# Designing an antibody Fv against DNA gyrase subunit A

The target is DNA gyrase subunit A from Micrococcaceae: MTPEEELQNQRETLMILEVIIQAIDRHEEVFQAIENTESHVEALAALKELLGVGDMRARVVLDMQVRRFTVSERRNVEEQISLLKQEIGALD

The starting Fv, numbered sequentially along each chain: VH: QVQLQQSGAELVRAGSSVKMSCKASGYTFKYVAINWVKQRPGQGLEWIGYIDQRNGETSYNEKFKGKTTLTVDRSSSTAYMQLRSLTSEDAAVYFCARHIIYSPLVLILYFDSWGQGTTLTVSS VL: DIQMTQTTSSLSASLGDRVTISCRASQDIYYKVNWYQQKPDGTVKLLIYYLDNLQSGVPSRFSGSGSGTDYSLTISNLEHEDIATYFCQQFNSLPVTFGGGTKLEIK

Structure prediction before any mutation:
Amino acid sequence: MTPEEELQNQRETLMILEVIIQAIDRHEEVFQAIENTESHVEALAALKELLGVGDMRARVVLDMQVRRFTVSERRNVEEQISLLKQEIGALD
Amino acid sequence: QVQLQQSGAELVRAGSSVKMSCKASGYTFKYVAINWVKQRPGQGLEWIGYIDQRNGETSYNEKFKGKTTLTVDRSSSTAYMQLRSLTSEDAAVYFCARHIIYSPLVLILYFDSWGQGTTLTVSS
Amino acid sequence: DIQMTQTTSSLSASLGDRVTISCRASQDIYYKVNWYQQKPDGTVKLLIYYLDNLQSGVPSRFSGSGSGTDYSLTISNLEHEDIATYFCQQFNSLPVTFGGGTKLEIK
């Protein structure tokens, strides 16, 4: 894997981590958006609109396990984001 | 550049044990796991398990739990797989492969980097 | 365990062709499929992750699609470097499992 390919992987990883945080912070809106849908396809569309994300990140959110919406889990994801931003060199 | 460098080919007697290695380089982000995958001639790929590179936690395919032990040396960024009580069924190519650990909230398992494979031959 | 079936074990095609490699899961896997390429020298690389996301550095002639239990990898405009065996892999549940592979030859 080249440095350019790894940088792109790291950017994709960061976007996934960020949508997880967004979903945790907005969990009531996430539940409200999907509870009125009749199918997986409708739920994905609702989450894409709510969170402003594409298919991949909406699928990640839809698959999140409710038992993990804890303060400690949020803290762990924030740590991952911070370390990954350091590695990407996105410090401006 | 990200690389997983595996130890060399092994020829080992049936009944003994072998330990092979997978050295990770080219990244410092430690929320990754090292997976091991078995490929026998003329057969597909079998997932053995992974070890969390950061904290040493493991997940095993139940099929391999009595056969394998996964460990990691964090100081050298090297993962190890030990196979015990070798038989001819253990003769295969073994790959290590990396996946990103995003969160316990979701299971996302795709192997974005692969080692070159270690060939294990078992003799009588 | 979820079984992944690639019924076509070997496929022969011409340069420039479009080929589709199929993979069927024993139960719904909700788009949680990846595709790998194993070259004749044994090296393996990721092509497509999570249904249809192209791995960085992979040519855009590779694409993934499907839903439910039925998934496909499509290779357009075949090139010599595409001589390889292609594996699907599910991650809906542990253990993750692979299809048996489809060997692509170019005549």

Every structure and binding effect here is computed rather than measured.

## Light Y to T at position 50

Light Y50, in CDR-L2, rests against target M56 and R59, with a backbone hydrogen bond to R59. The threonine variant is predicted to bind more weakly than the running best, here the starting design. It cannot be placed reliably, so lost ring packing is only a possible explanation.

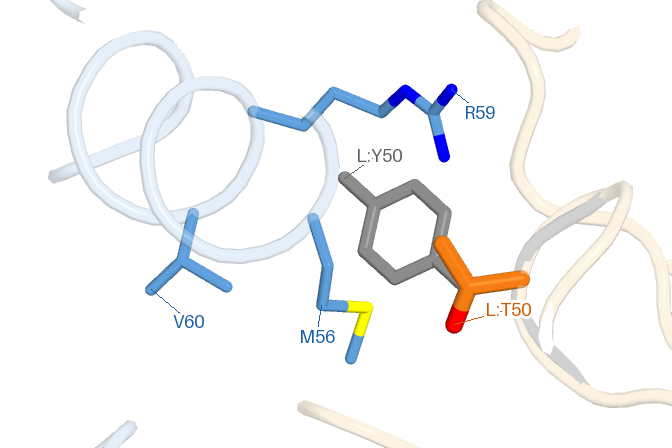
Light Y50 (gray) to T (orange), laid onto the earlier design's pose, with target M56, R59 and V60 (blue). Only one of the repeated predictions is pictured each time, with dashes for its possible hydrogen bonds; a bond that most other predictions lack is treated as absent in the text.

## Heavy Y to F at position 31

Heavy Y31, in CDR-H1, hydrogen-bonds to target E79 and touches Q80 and L83. With phenylalanine, predicted affinity comes out even, and the running best stays. The ring keeps its packing without the hydrogen bond, suggesting a dispensable hydroxyl.

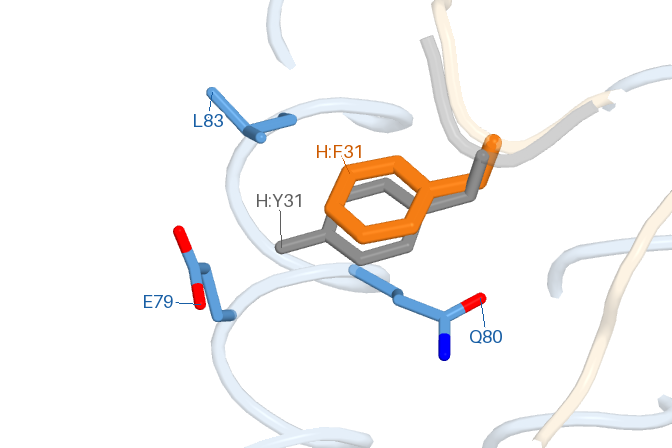
Heavy Y31 to F, with target E79, Q80 and L83.

## Heavy L to D at position 105, light L to Y at position 51

Heavy L105, in CDR-H3, contacts target I24, M64, R68, F69 and E73, and bonds to Q65 backbone to backbone. Light L51, in CDR-L2, grazes target R59. With both swaps, the complex is expected to be as stable as before, and neither is kept.

Heavy D105 forms a salt bridge with target R68, perhaps offsetting lost hydrophobic contact. Light Y51 still only brushes the target.

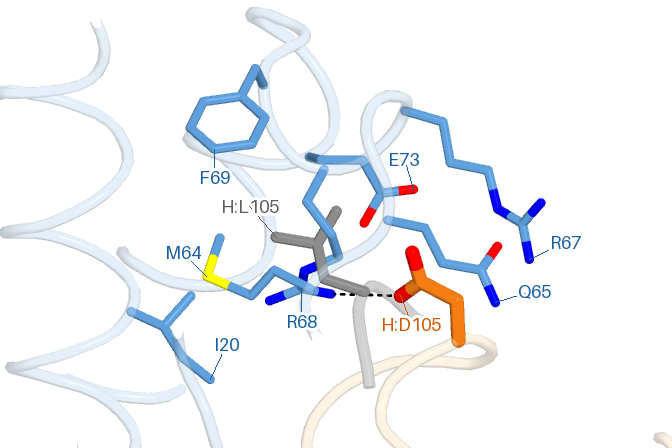
Heavy L105 to D, with target residues including M64, Q65 and R68.

## Heavy S to F at position 113

Heavy S113, in CDR-H3, has no lasting target contact. Modelled binding with phenylalanine shows parity with the running best, so serine stays. The ring reaches target M1 while heavy D112 lets go of it, plausibly an even trade.

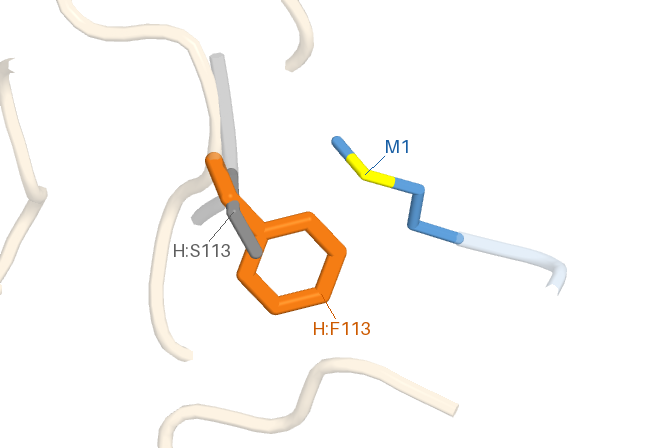
Heavy S113 to F, with target M1.

## Heavy L to N at position 107

Heavy L107, in CDR-H3, only skims target D63. The asparagine variant is a stronger predicted binder and becomes the running best.

Asparagine finds no steady partner, and heavy V106 loses target M64, so contacts do not explain the gain. A polar side chain may suit a position with so little packing.

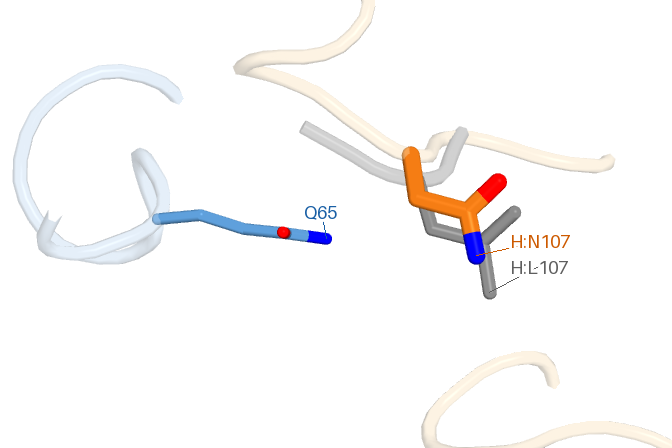
Heavy L107 to N, with target Q65.

## Heavy F to Y at position 29, heavy P to E at position 104

Heavy F29, in CDR-H1, touches target Q80 and L84, with a backbone hydrogen bond to E87. Heavy P104, in CDR-H3, leans on target E73. The double variant's computed affinity comes out even, and it is set aside.

Heavy Y29 lies against target L84 and E87, while heavy E104 brings negative charge near target E73. Repulsion could mask a benefit from tyrosine, but the effects are not separated.

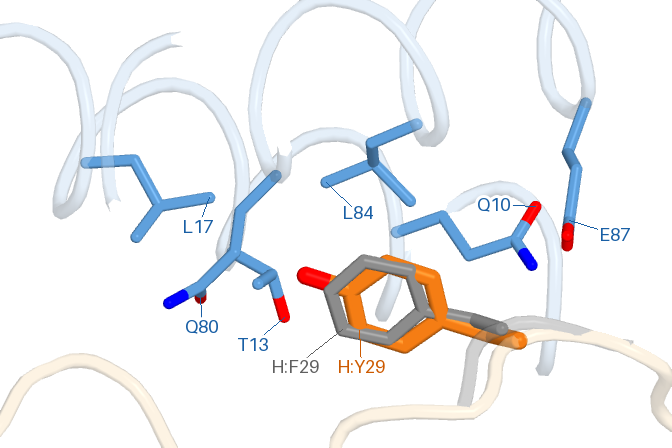
Heavy F29 to Y, with target residues including Q80, L84 and E87.

## Light Y to I at position 50, light D to E at position 52

Light Y50 covers target M56 and R59, while light D52 forms a salt bridge with R59 near target D55. Assuming both swaps, the modelled complex is less stable, and they are dropped.

Glutamate preserves the charge interactions. Isoleucine holds only target M56, and light Y49 and L51 lose their packing, which makes ring removal the likelier cause.

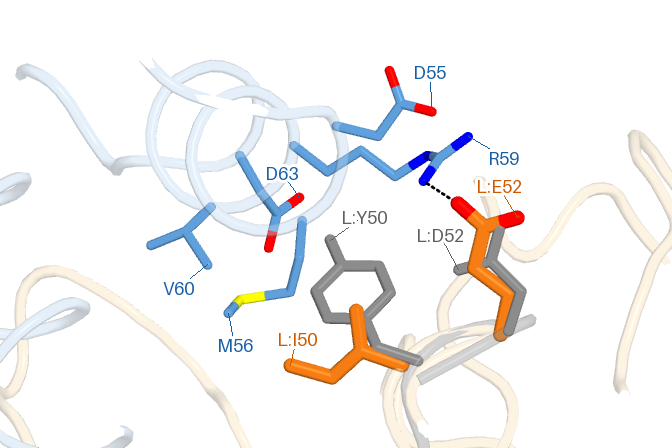
Light Y50 to I and D52 to E, with target residues including D55, M56 and R59.

## Heavy F to Y at position 29, heavy L to A at position 105

Heavy F29 contacts target Q80, L84 and E87, and heavy L105 sits among target I24, M64, Q65, F69 and E73. For the variant with tyrosine and alanine, predicted binding shows a gain, and both swaps join the running best.

Heavy Y29 lies along target L83, L84 and E87, and heavy A105 touches target R68, although hydrogen bonds to Q65, E79 and E87 disappear. Tyrosine packing or a less bulky loop may help; neither swap can be credited alone.

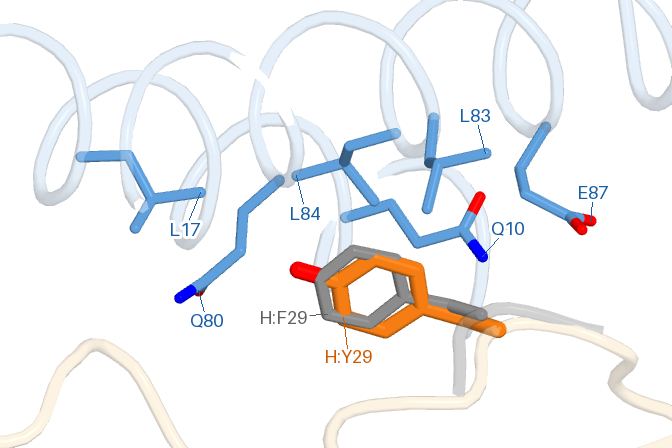
Heavy F29 to Y, with target residues including L83, L84 and E87.

## Heavy I to T at position 101

Heavy I101, in CDR-H3, makes glancing contact with target Q80. The threonine variant is predicted to bind more strongly and becomes the running best. Contact stays marginal and offers no explanation, though a small polar residue may sit more comfortably near glutamine.

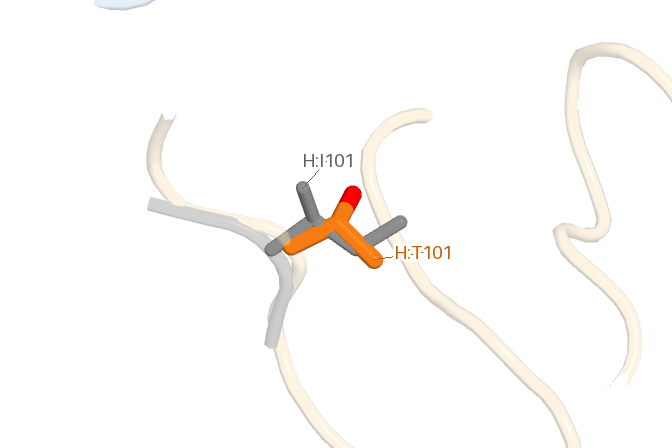
Heavy I101 to T, with no target residue close enough to draw.

## Heavy P to G at position 104, light Y to F at position 31

Heavy P104 touches target R68 and E73, with a backbone hydrogen bond to R68. Light Y31, in CDR-L1, meets target H40, L44 and R59. With glycine and phenylalanine, predicted affinity comes out ahead, and both are carried forward.

Light F31 keeps the same partners, and heavy G104 retains just the hydrogen bond. Heavy Y29 and T101 gain hydrogen bonds to target Q80. Glycine's flexibility may let the loop settle, but its share is not isolated.

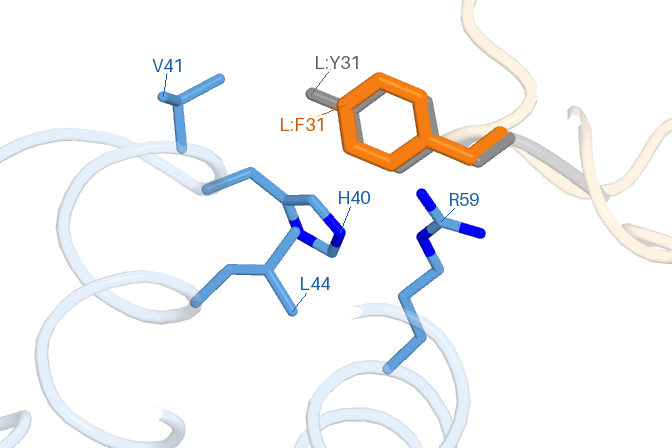
Light Y31 to F, with target H40, V41, L44 and R59.

## Light N to T at position 53

Light N53, in CDR-L2, rests on target M56. If the binder acquires threonine, the complex is expected to be as stable as before, so asparagine stays. Threonine hardly reaches the methionine and light Y49 loses it, apparently at little cost.

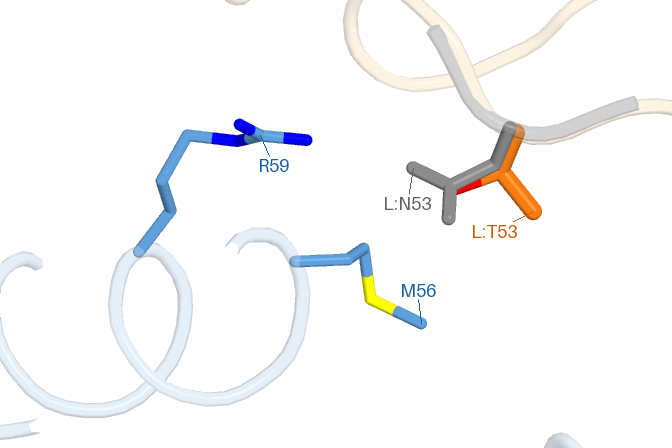
Light N53 to T, with target M56 and R59.

## Heavy Y to F at position 110

Heavy Y110, in CDR-H3, has no regular target partner. Computed binding with phenylalanine is at parity, leaving the running best unchanged. The new ring is equally unengaged, so the hydroxyl probably contributes little.

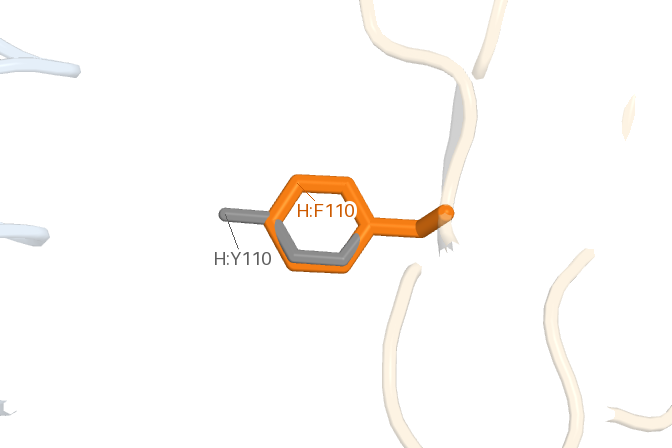
Heavy Y110 to F, with no target residue near enough to show.

## Light Y to D at position 50

Light Y50 still lies across target M56 and R59. The aspartate variant is predicted to be a far weaker binder and is discarded.

Aspartate touches target M56 and forms a salt bridge with R59, while light L51 loses its packing there. Charge pairing seemingly cannot replace a broad ring lying against methionine and arginine.

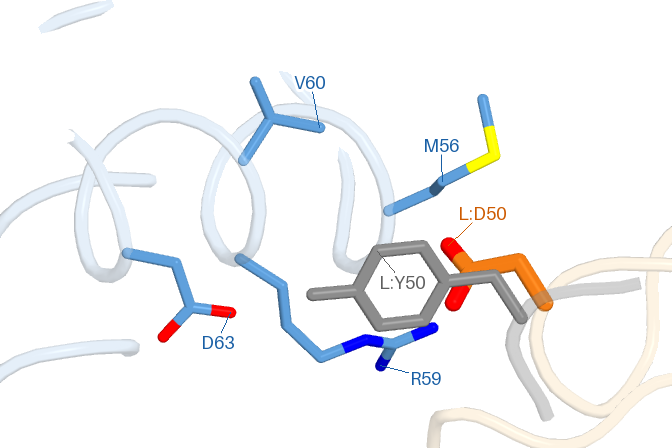
Light Y50 to D, with target M56, R59, V60 and D63.

## Light Y to I at position 50, light L to W at position 51

Light Y50 and L51 both press on target R59, with the tyrosine also covering M56. With isoleucine and tryptophan, modelled affinity comes out far behind, and neither is kept.

Isoleucine retains only target M56, and tryptophan merely grazes R59. Losing packing around this arginine probably matters, and either swap may contribute.

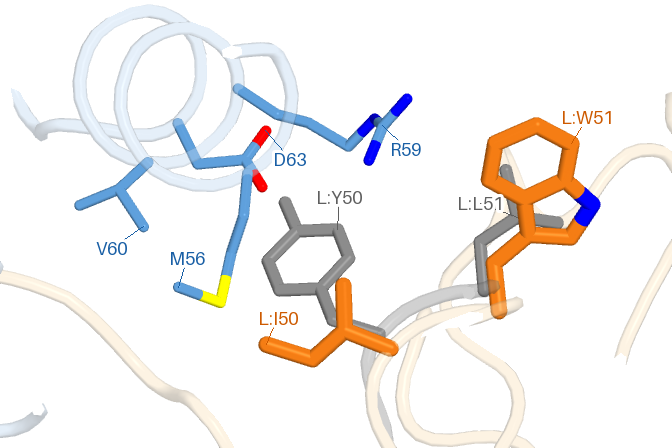
Light Y50 to I and L51 to W, with target M56, R59, V60 and D63.

## Heavy E to D at position 57

Heavy E57, in CDR-H2, makes no persistent target contact. With aspartate, the predicted complex is as stable as before, and glutamate remains. The shorter side chain keeps the charge and also lacks a partner, which likely explains the tie.

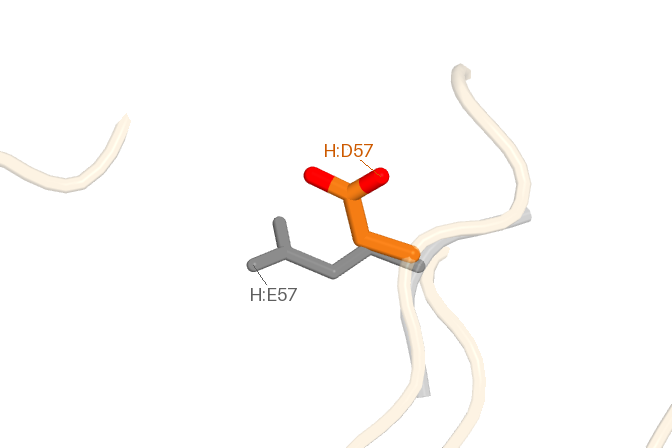
Heavy E57 to D, with no target residue close enough to draw.

## Light L to W at position 51

Light L51 sits against target R59. For tryptophan alone, predicted binding shows a loss relative to the running best, so leucine stays.

Tryptophan scarcely meets target R59. Light F31 loses target H40 and L44, and light Y50 exchanges its hydrogen bond to target R59 for one to D63. The bulky ring may unsettle its neighbours.

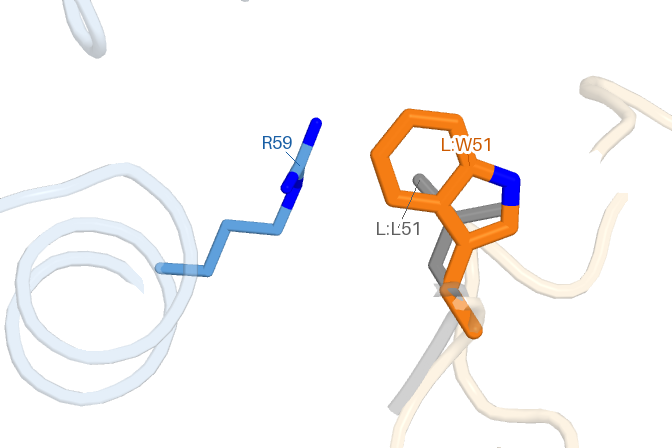
Light L51 to W, with target R59.

## Heavy I to L at position 108, light Y to R at position 50

Heavy I108, in CDR-H3, brushes target M56 and V60, and light Y50 spans target M56 and R59. The variant with leucine and arginine is a far weaker predicted binder and is dropped.

Heavy L108 reaches target I16. Light R50 keeps target M56 and the backbone hydrogen bond to R59, but not the packing against R59. Heavy T101 and S103 lose hydrogen bonds too. Replacing the ring with positive charge beside arginine is a plausible cause, though untested alone.

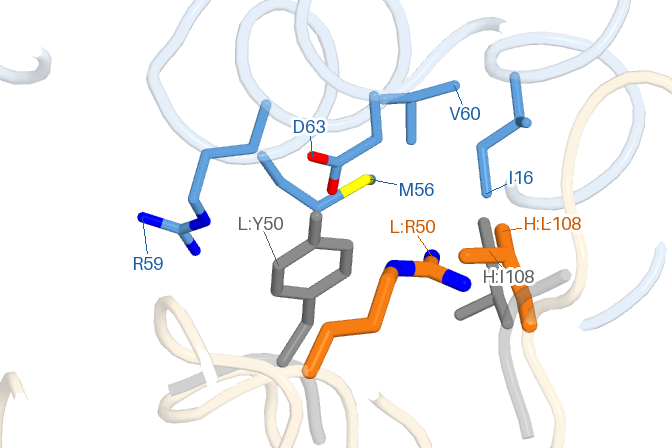
Light Y50 to R and heavy I108 to L, with target residues including I16, M56 and R59.

## Light N to L at position 53

Light N53 contacts target M56. The leucine variant's computed affinity comes out behind, and the running best stands.

Leucine keeps that contact while light Y49 loses it. Light Y49 does the same in the neutral threonine variant, so contacts leave this result unexplained.

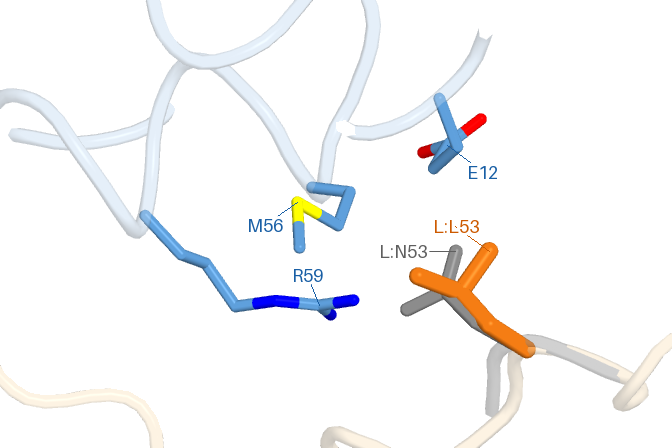
Light N53 to L, with target E12, M56 and R59.

## The overall best design

The heavy chain carries F to Y at position 29, I to T at 101, P to G at 104, L to A at 105 and L to N at 107. The light chain carries Y to F at position 31. This design has a confidently modelled interface and is predicted to bind far better than the start.

Its sequence: VH: QVQLQQSGAELVRAGSSVKMSCKASGYTYKYVAINWVKQRPGQGLEWIGYIDQRNGETSYNEKFKGKTTLTVDRSSSTAYMQLRSLTSEDAAVYFCARHITYSGAVNILYFDSWGQGTTLTVSS VL: DIQMTQTTSSLSASLGDRVTISCRASQDIYFKVNWYQQKPDGTVKLLIYYLDNLQSGVPSRFSGSGSGTDYSLTISNLEHEDIATYFCQQFNSLPVTFGGGTKLEIK

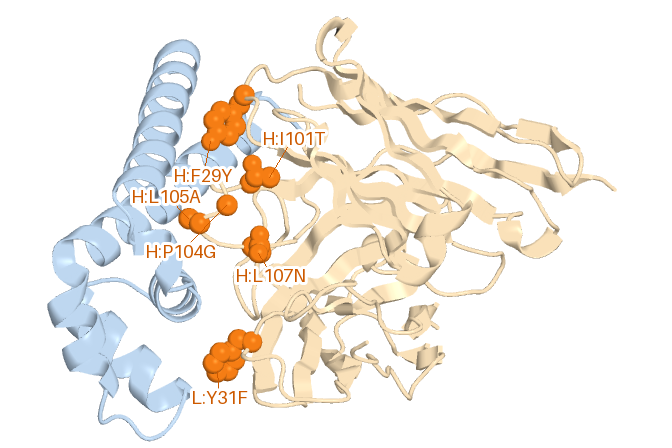
The whole final complex, with the target pale blue, the binder pale orange and changed side chains as orange spheres.

## What this target wants from a binder

The predictions most clearly favor tyrosine at light 50, against target M56 and R59, with leucine at light 51. Around them, the best model places an aromatic light 31 on target H40 and L44, acidic light D52 beside target R59, and basic light K32 beside target D63.

On the heavy chain, favored designs have rings at 29 and 31 along target Q80, L83 and L84. They combine these with small or polar CDR-H3 residues: threonine at 101 and asparagine at 107, each supported alone, and glycine at 104 and alanine at 105, supported only in paired swaps. Heavy Y102 and V106 supply hydrophobic packing, heavy S103 hydrogen-bonds to target N76 and Q80, and heavy R98 pairs with target E6, though no variant tests these positions.

The predictions argue against trading the light 50 ring for a branched or charged side chain, even one offering a salt bridge, and against tryptophan at light 51 or leucine at light 53.